Client: My target is a bacterial PilT domain protein: MDIVIDTSALIAVIVGEPERKRIIEKTKGNMLIGPGSIPWEVGNAFSAMFKQKRLTLEEAKKGLSIFKSIPLRYTEPDFTAALTLSRQANIYAYDAYFLDCATRHKSPLLTLDLRLKAAAQALNIETLEV

My starting design is a 92-residue minibinder: SELEREFEELLNYHAAEFMLAAFLEDSPDPAVREAARHYARVVNMDGDDGDYARAERRAERIGRRYPDNPEVRELVDSLLEIIRFRRRLLRQ

The predicted pose of the binder on its target:
């Protein structure tokens, strides 16, 4: 079965947040997919963590190495469908790419972002509980 | 090729175990640490120069040594599936 994993869940695994073990257990035996925007979002997240003093450069390099090792399958969004979802849920396009991916692949979304989770539920997209 | 695409799908199917192995390499449990480190070593092997037959035998020995450890079993079962497919792909 495919699971759409978003950047918030990936970062939690990479930096060792308390949810890490539950996320890994929820993904076991499933294929992990997501939009090709994920690597850019991971880079942005590391930059934000530098500003917040949550990571050193060496920790970020290790985190990037871990991210690159994870065998994710990247999908290309249907940009017209994603724009429609963006308008329907009043969200930015980057979040809509995850909802588009989940809809087209008939797959549940795994996210720690409460706003994205609420948008998914409002669109009847299944979300996995962590 | 078709087999290469299938292998990539198999790796994607085991993404949870890749994440698990990365964080268990420094496990305080020496059985888990051994399994996780072997997992990481094998998945980072490159090209047809890797000795996947030896890697398979070591994974089997680790599994036999720690038969009642569920984290070892999860890592070893995942790794053996990956190695066996890789050997078929490389005819090793």
């Amino acid at each position: 079965m495919d699971i759409v994993i978003d950047t918030s869940a990936l970062i939690a695994v990479i930096v060792g947040e308390p949810e890490r073990k539950r996320i890994i257990e929820k993904t076991k035996g499933n294929m992990l997919i997501g939009p090709g925007s994920i690597p850019w979002e991971v880079g942005n997240a590391f930059s934000a963590m530098f500003k917040q003093k949550r990571l050193t450069l060496e920790e970020a390099k290790k985190g990037l190495s871990i991210f690159k090792s994870i065998p994710l399958r990247y999908t290309e969004p249907d940009f017209t469908a994603a724009l429609t979802l963006s308008r329907q849920a009043n969200i930015y396009a980057y979040d809509a790419y995850f909802l588009d991916c989940a809809t087209r692949h008939k797959s549940p979304l795994l996210t720690l972002d409460l706003r994205l989770k609420a948008a998914a539920q409002a669109l009847n997209i299944e979300t996995l509980e962590v | 090729s078709e087999l290469e695409r299938e292998f990539e799908e198999l790796l994607n199917y085991h993404a949870a175990e890749f994440m698990l192995a990365a964080f268990l390499e420094d496990s305080p449990d020496p059985a888990v640490r051994e399994a996780a480190r072997h997992y990481a070593r094998v998945v980072n092997m490159d090209g047809d120069d890797g000795d996947y037959a030896r890697a398979e035998r070591r994974a089997e020995r680790i599994g036999r040594r720690y038969p009642d450890n569920p984290e070892v079993r999860e890592l070893v079962d995942s790794l053996l599936e990956i190695i066996r497919f890789r050997r078929r792909l490389l005819r090793q």

How does it sit?

Consultant: Mostly along its first helix. Binder Glu9, Asn12 and Tyr13 meet target Met31, while Leu11, Ala15 and Phe18 gather around target Pro71. Further along, Met19, Leu20 and Phe23 cover a hydrophobic target patch including Val13 and Ile24. All structures and outcomes here are computed, with no experimental confirmation.

Client: Call the best design so far the parent. The first candidate changes glutamate 17, grazing target Lys28, to tyrosine, and phenylalanine 23, against target Val13, Ile14, Arg20 and Ile66, to tyrosine. Tell me if that compromises binding.

Consultant: It doesn't; predicted binding strengthens, and this becomes the parent. Tyr17 rests against target Lys28, and Tyr23 against target Arg20 and Ile24. Tyrosine may suit these long, partly polar neighbours, though neither change can be credited alone.

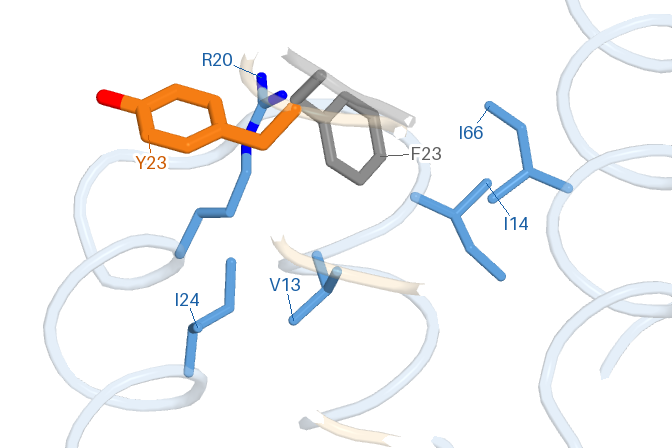
Phenylalanine 23 to tyrosine near target Arg20 and Ile24, with the old side chain gray, the new orange and the target blue. These views use one predicted model apiece and draw its polar contacts as dashes; the discussion ignores those that don't recur across predictions.

Client: Leucine 20 touches target Ile24, as does tyrosine 23. Is a candidate with leucine 20 to glutamate and tyrosine 23 to arginine going to bind worse?

Consultant: Yes, far worse in the prediction, with no reliable placement. Charged groups probably make poor cover for that isoleucine.

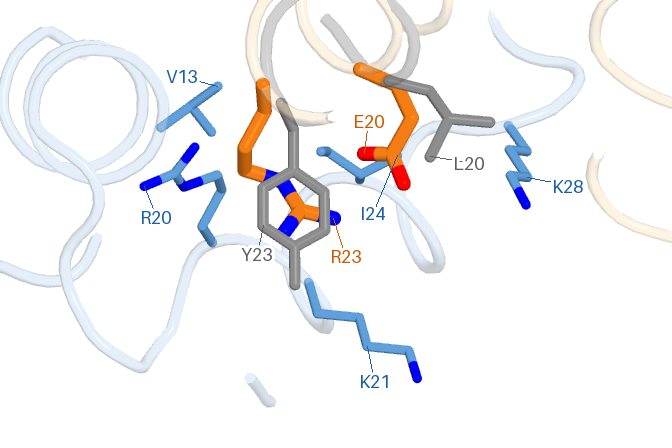
Leucine 20 to glutamate and tyrosine 23 to arginine, near target Arg20 and Ile24.

Client: Methionine 19 contacts target Val13, Ile24 and Ile70, and alanine 22 target Ile66. Could you say whether the binder attaches better after methionine 19 to phenylalanine and alanine 22 to valine?

Consultant: No, it is predicted to attach far less well, and its position is uncertain. Both stay hydrophobic, so bulk or shape is the likely problem.

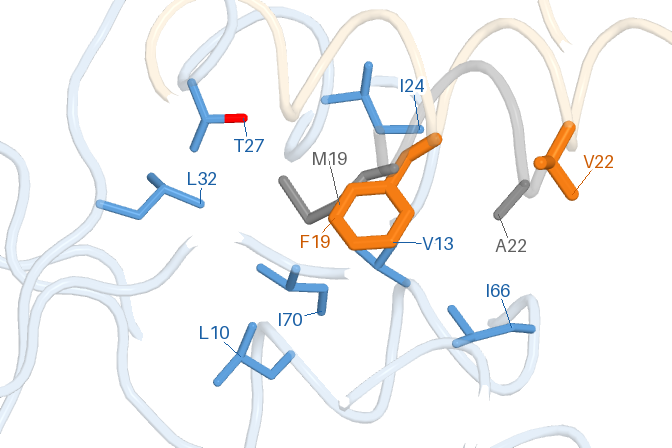
Methionine 19 to phenylalanine and alanine 22 to valine, near target Val13, Ile66 and Ile70.

Client: Alanine 16 lies against target Thr27 and Lys28; valine 32 has no lasting target contact. Does alanine 16 to glycine with valine 32 to alanine improve binding, or is it a liability?

Consultant: It improves modelled binding, and both changes join the parent. Gly16 only brushes the target, while Met19 gains target Thr27 and Tyr13 loses target Gly29. Removing a methyl may let Met19 settle closer, though Ala32 could contribute indirectly.

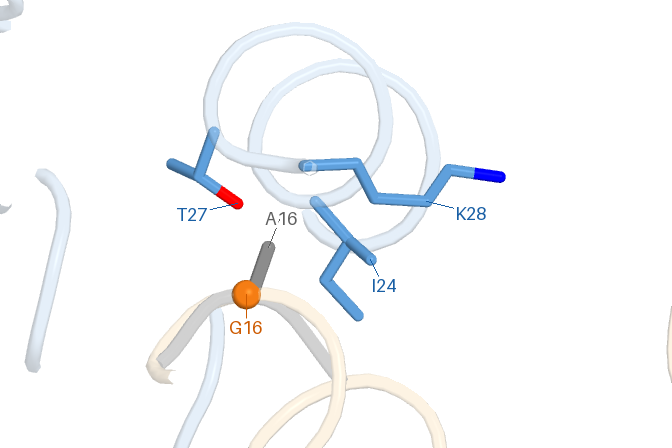
Alanine 16 to glycine, beside target Ile24, Thr27 and Lys28.

Client: Alanine 15 meets target Leu32 and Pro71, and phenylalanine 18 shares that proline. Explain what alanine 15 to glycine with phenylalanine 18 to tyrosine does.

Consultant: It greatly impairs predicted binding. Tyr18 adds target Ser69 and Ile70, but Gly15 makes only faint contact. Asn12 loses its hydrogen bond to the target Pro71 backbone, and Met19 loses target Ile24, suggesting the helix sits differently.

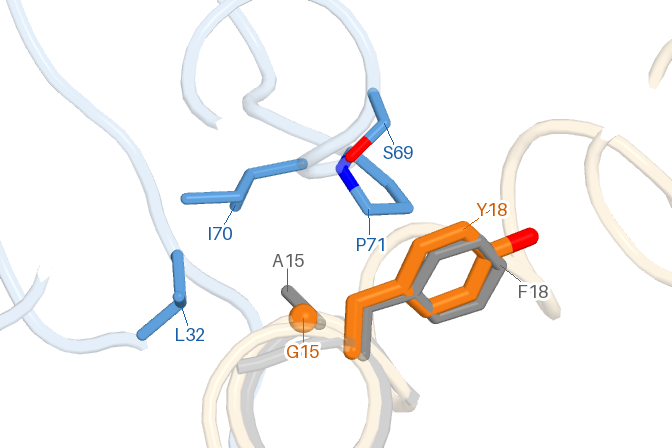
Alanine 15 to glycine and phenylalanine 18 to tyrosine, near target Leu32 and Pro71.

Client: Would glutamate 71 to aspartate and phenylalanine 85 to alanine strengthen the grip? Both sit in the binder's fourth helix, without consistent target contact.

Consultant: No, computed binding stays roughly where it is, so the parent stays. Neither replacement engages the target, which probably explains it.

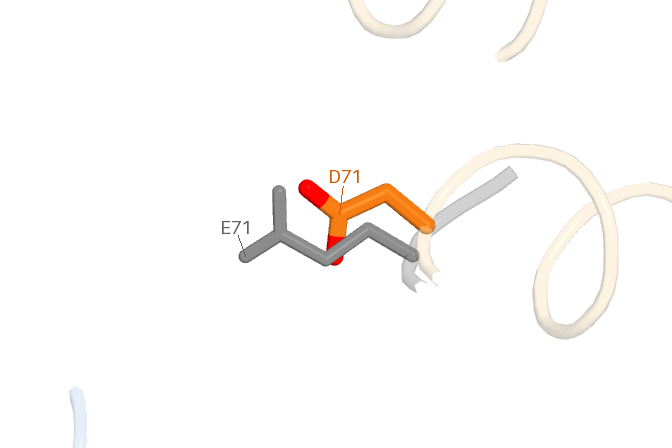
Glutamate 71 to aspartate, with no target residue close enough to draw.

Client: Tyrosine 13 now touches target Asn30 and Met31, and glycine 16 skims target Ile24, Thr27 and Lys28. Tell me if tyrosine 13 to arginine with glycine 16 to alanine compromises binding.

Consultant: Yes, predicted binding is compromised. Arg13 keeps only target Met31. Ala16 presses on target Thr27 and Lys28 again, and Met19 loses that threonine. Losing the ring's broad contact may be the cost.

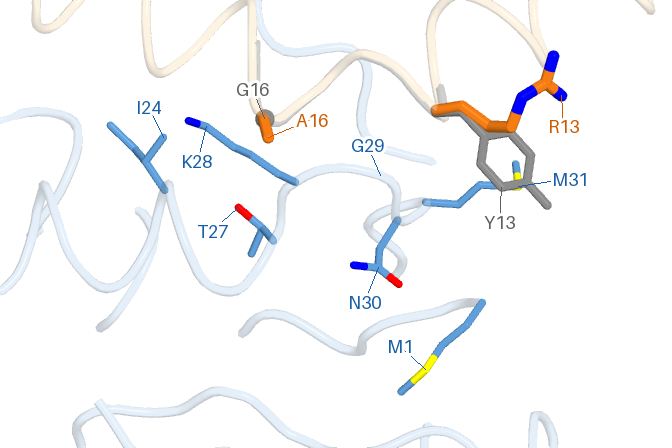
Tyrosine 13 to arginine and glycine 16 to alanine, near target Thr27, Asn30 and Met31.

Client: Take methionine 19 to aspartate and tyrosine 23 to tryptophan, where both old residues lean on target Ile24. Is this candidate going to bind worse?

Consultant: Yes, much worse by prediction, without a dependable bound arrangement. Burying aspartate's charge among hydrophobic residues is probably costly, and tryptophan may not fit.

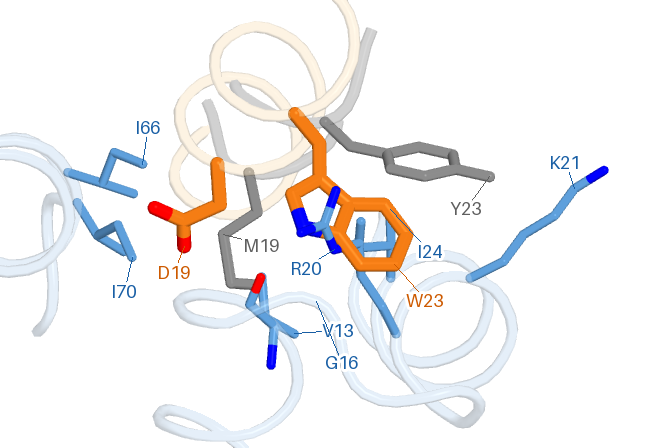
Methionine 19 to aspartate and tyrosine 23 to tryptophan, near target Val13, Arg20 and Ile24.

Client: Tyrosine 17 covers target Lys28, and tyrosine 23 target Arg20 and Ile24. After tyrosine 17 to leucine and tyrosine 23 to serine, does the binder attach better?

Consultant: No, it is expected to attach far less well. Leu17 hardly reaches the lysine, and Ser23 retains only the arginine. The smaller side chains apparently leave too much surface uncovered.

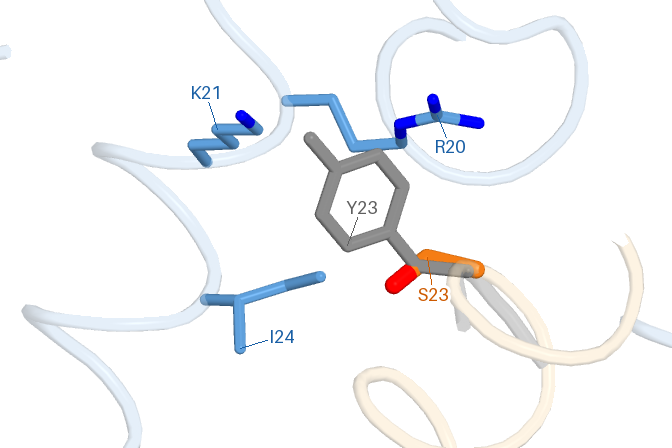
Tyrosine 23 to serine, beside target Arg20, Lys21 and Ile24.

Client: Leucine 11 rests on target Pro71, and methionine 19 on the hydrophobic patch. Is leucine 11 to phenylalanine with methionine 19 to glutamine an improvement or a liability?

Consultant: A large predicted liability, leaving no trustworthy contacts to read. Glutamine is close to methionine in length, but its amide may lack hydrogen-bond partners here. The new ring could also interfere.

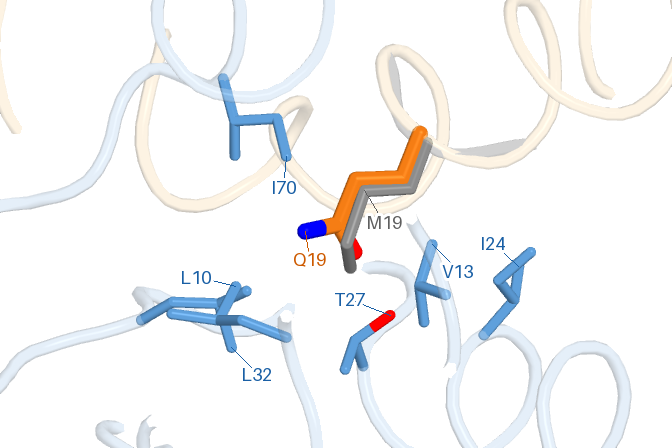
Methionine 19 to glutamine, among target Val13, Ile24, Thr27 and Ile70.

Client: Asparagine 12 touches target Met31 and hydrogen-bonds to the target Pro71 backbone; aspartate 26, in a loop, pairs with target Lys62. Explain what asparagine 12 to aspartate with aspartate 26 to glutamate does.

Consultant: It impairs modelled binding. Glu26 keeps the salt bridge, and Asp12 keeps the methionine contact and gains a bridge to target Arg73. However, the backbone bond disappears and Leu11 leaves target Pro71. Aspartate lacks asparagine's hydrogen-bond donor, which may matter more than the added charge pair.

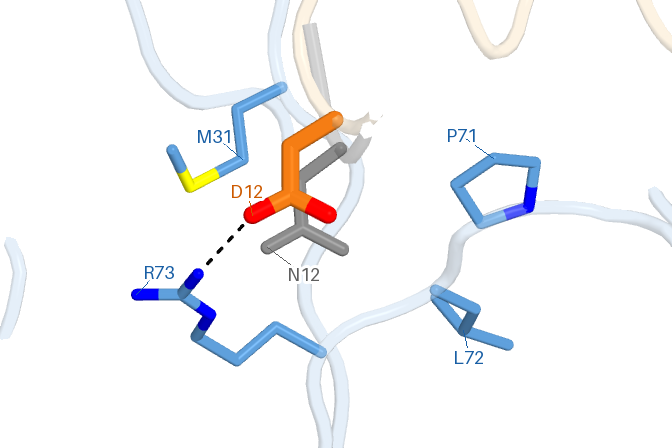
Asparagine 12 to aspartate, near target Met31, Pro71 and Arg73.

Client: Alanine 15 tucks against target Leu32 and Pro71, while glycine 16 just reaches target Lys28 and its neighbours. Would alanine 15 to leucine and glycine 16 to tyrosine strengthen the grip?

Consultant: No, the predicted grip weakens sharply, with no convincing placement. The helix probably lies too close to the target here for large side chains.

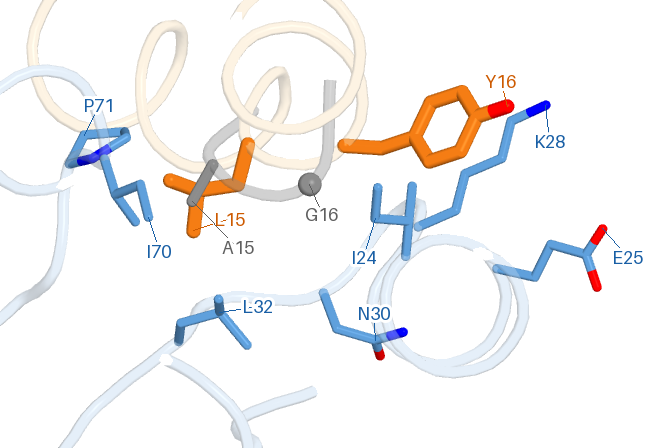
Alanine 15 to leucine and glycine 16 to tyrosine, near target Lys28, Leu32 and Pro71.

Client: Tell me if leucine 11 to phenylalanine with leucine 20 to valine compromises binding. The leucines contact target Pro71 and Ile24, respectively.

Consultant: Yes, severely in the prediction, and the binding geometry is unclear. Phenylalanine may crowd its site, while valine is shorter and less suited to helices. Either could be responsible.

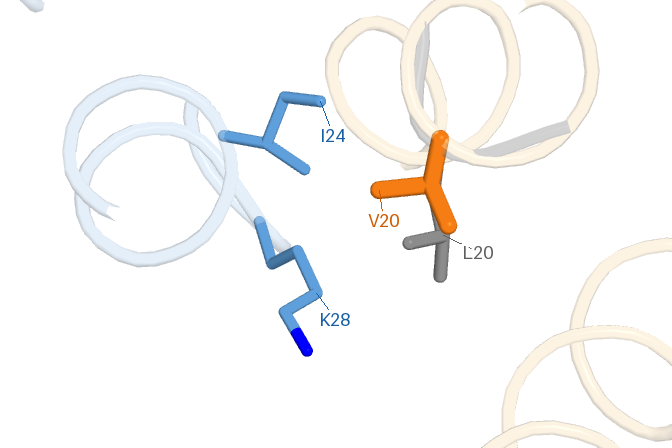
Leucine 20 to valine, beside target Ile24 and Lys28.

Client: Consider reverting glycine 16, lightly touching target Thr27, to alanine, and tyrosine 23, on target Arg20 and Ile24, to phenylalanine. Is that candidate going to bind worse?

Consultant: No, about equally by prediction, and the parent stays. Phe23 keeps those contacts, Ala16 meets target Thr27 and Lys28, and Met19 loses the threonine. Neither glycine nor the hydroxyl seems essential, which points toward Arg13 in the earlier loss involving Ala16.

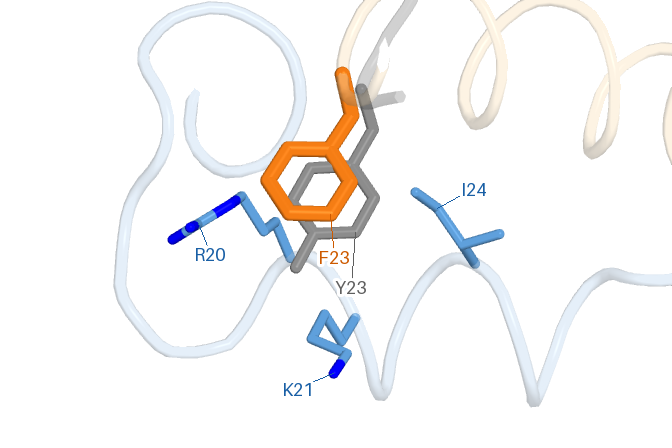
Tyrosine 23 to phenylalanine, beside target Arg20, Lys21 and Ile24.

Client: Phenylalanine 18 sits on target Pro71, and leucine 20 on target Ile24. Could you say whether phenylalanine 18 to tyrosine with leucine 20 to isoleucine gives better attachment?

Consultant: No, computed attachment is far poorer. Tyr18 adds target Ser69 and Ile70, and Ile20 adds target Lys28, so the contacts don't explain the loss.

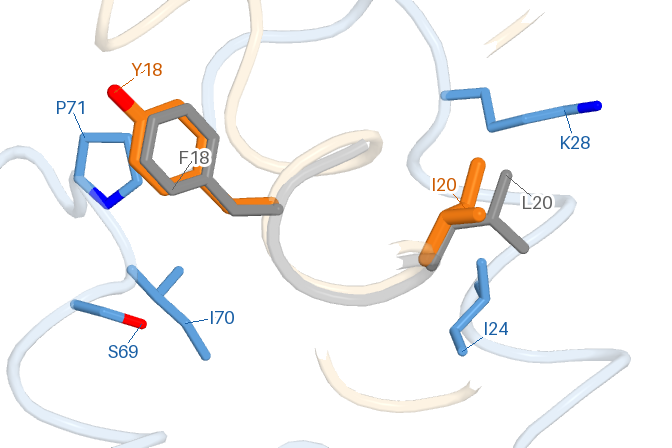
Phenylalanine 18 to tyrosine and leucine 20 to isoleucine, near target Ile24 and Pro71.

Client: Alanine 22 touches target Ile66, and tyrosine 23 target Arg20 and Ile24. Does alanine 22 to glutamate with tyrosine 23 to glutamine help, or is it a liability?

Consultant: It's a major liability in the prediction, which finds no clear way to seat the binder. Polar groups facing those isoleucines probably give up water for little return.

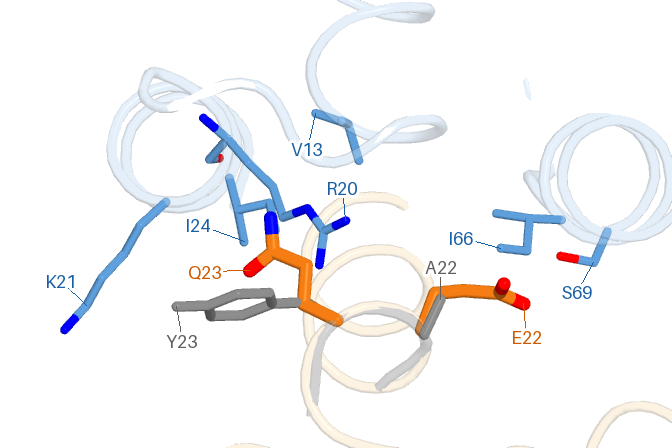
Alanine 22 to glutamate and tyrosine 23 to glutamine, near target Arg20, Ile24 and Ile66.

Client: Tyrosine 17 lies along target Lys28, and methionine 19 among target Val13, Ile24, Thr27 and Ile70. Explain what tyrosine 17 to leucine with methionine 19 to isoleucine does.

Consultant: It strongly impairs expected binding, leaving the placement uncertain. Branched isoleucine may not reach where flexible methionine does, and losing the ring could add to that.

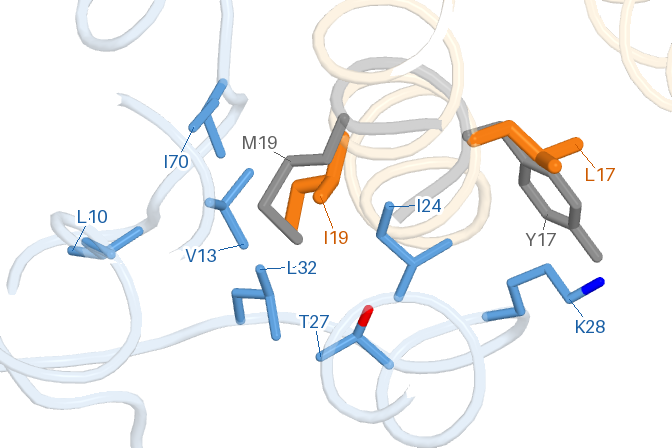
Tyrosine 17 to leucine and methionine 19 to isoleucine, near target Val13, Ile24 and Lys28.

Client: Which design comes out best?

Consultant: The parent carrying glutamate 17 to tyrosine, phenylalanine 23 to tyrosine, alanine 16 to glycine and valine 32 to alanine. It is predicted to bind far better than the start, with a confidently modelled interface. Its sequence is: SELEREFEELLNYHAGYFMLAAYLEDSPDPAAREAARHYARVVNMDGDDGDYARAERRAERIGRRYPDNPEVRELVDSLLEIIRFRRRLLRQ

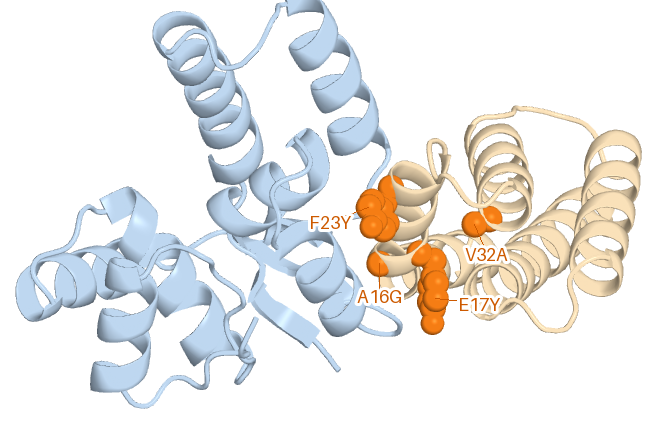
The final complex, with the target pale blue, the binder pale orange and the changed side chains as orange spheres.

Client: So what does this target want from a binder?

Consultant: The predictions favor a closely fitted, largely hydrophobic helix face: flexible Met19 in the patch around target Val13 and Ile24, Leu20 beside it, and Leu11 and Phe18 on target Pro71. They favor small residues at binder positions 15, 16 and 22, and aromatic rings at 13, 17 and 23. Asn12 supplies a hydrogen bond to the target backbone, while Asp26 and Glu74 pair with target Lys62 and Lys28.

They argue against charged or small polar residues on the hydrophobic patch, and against bulk at the small positions. Even conservative replacements at binder positions 11, 18, 19 and 20 appear only in candidates predicted to bind far worse, although the changes come in pairs, so each position's share remains an inference.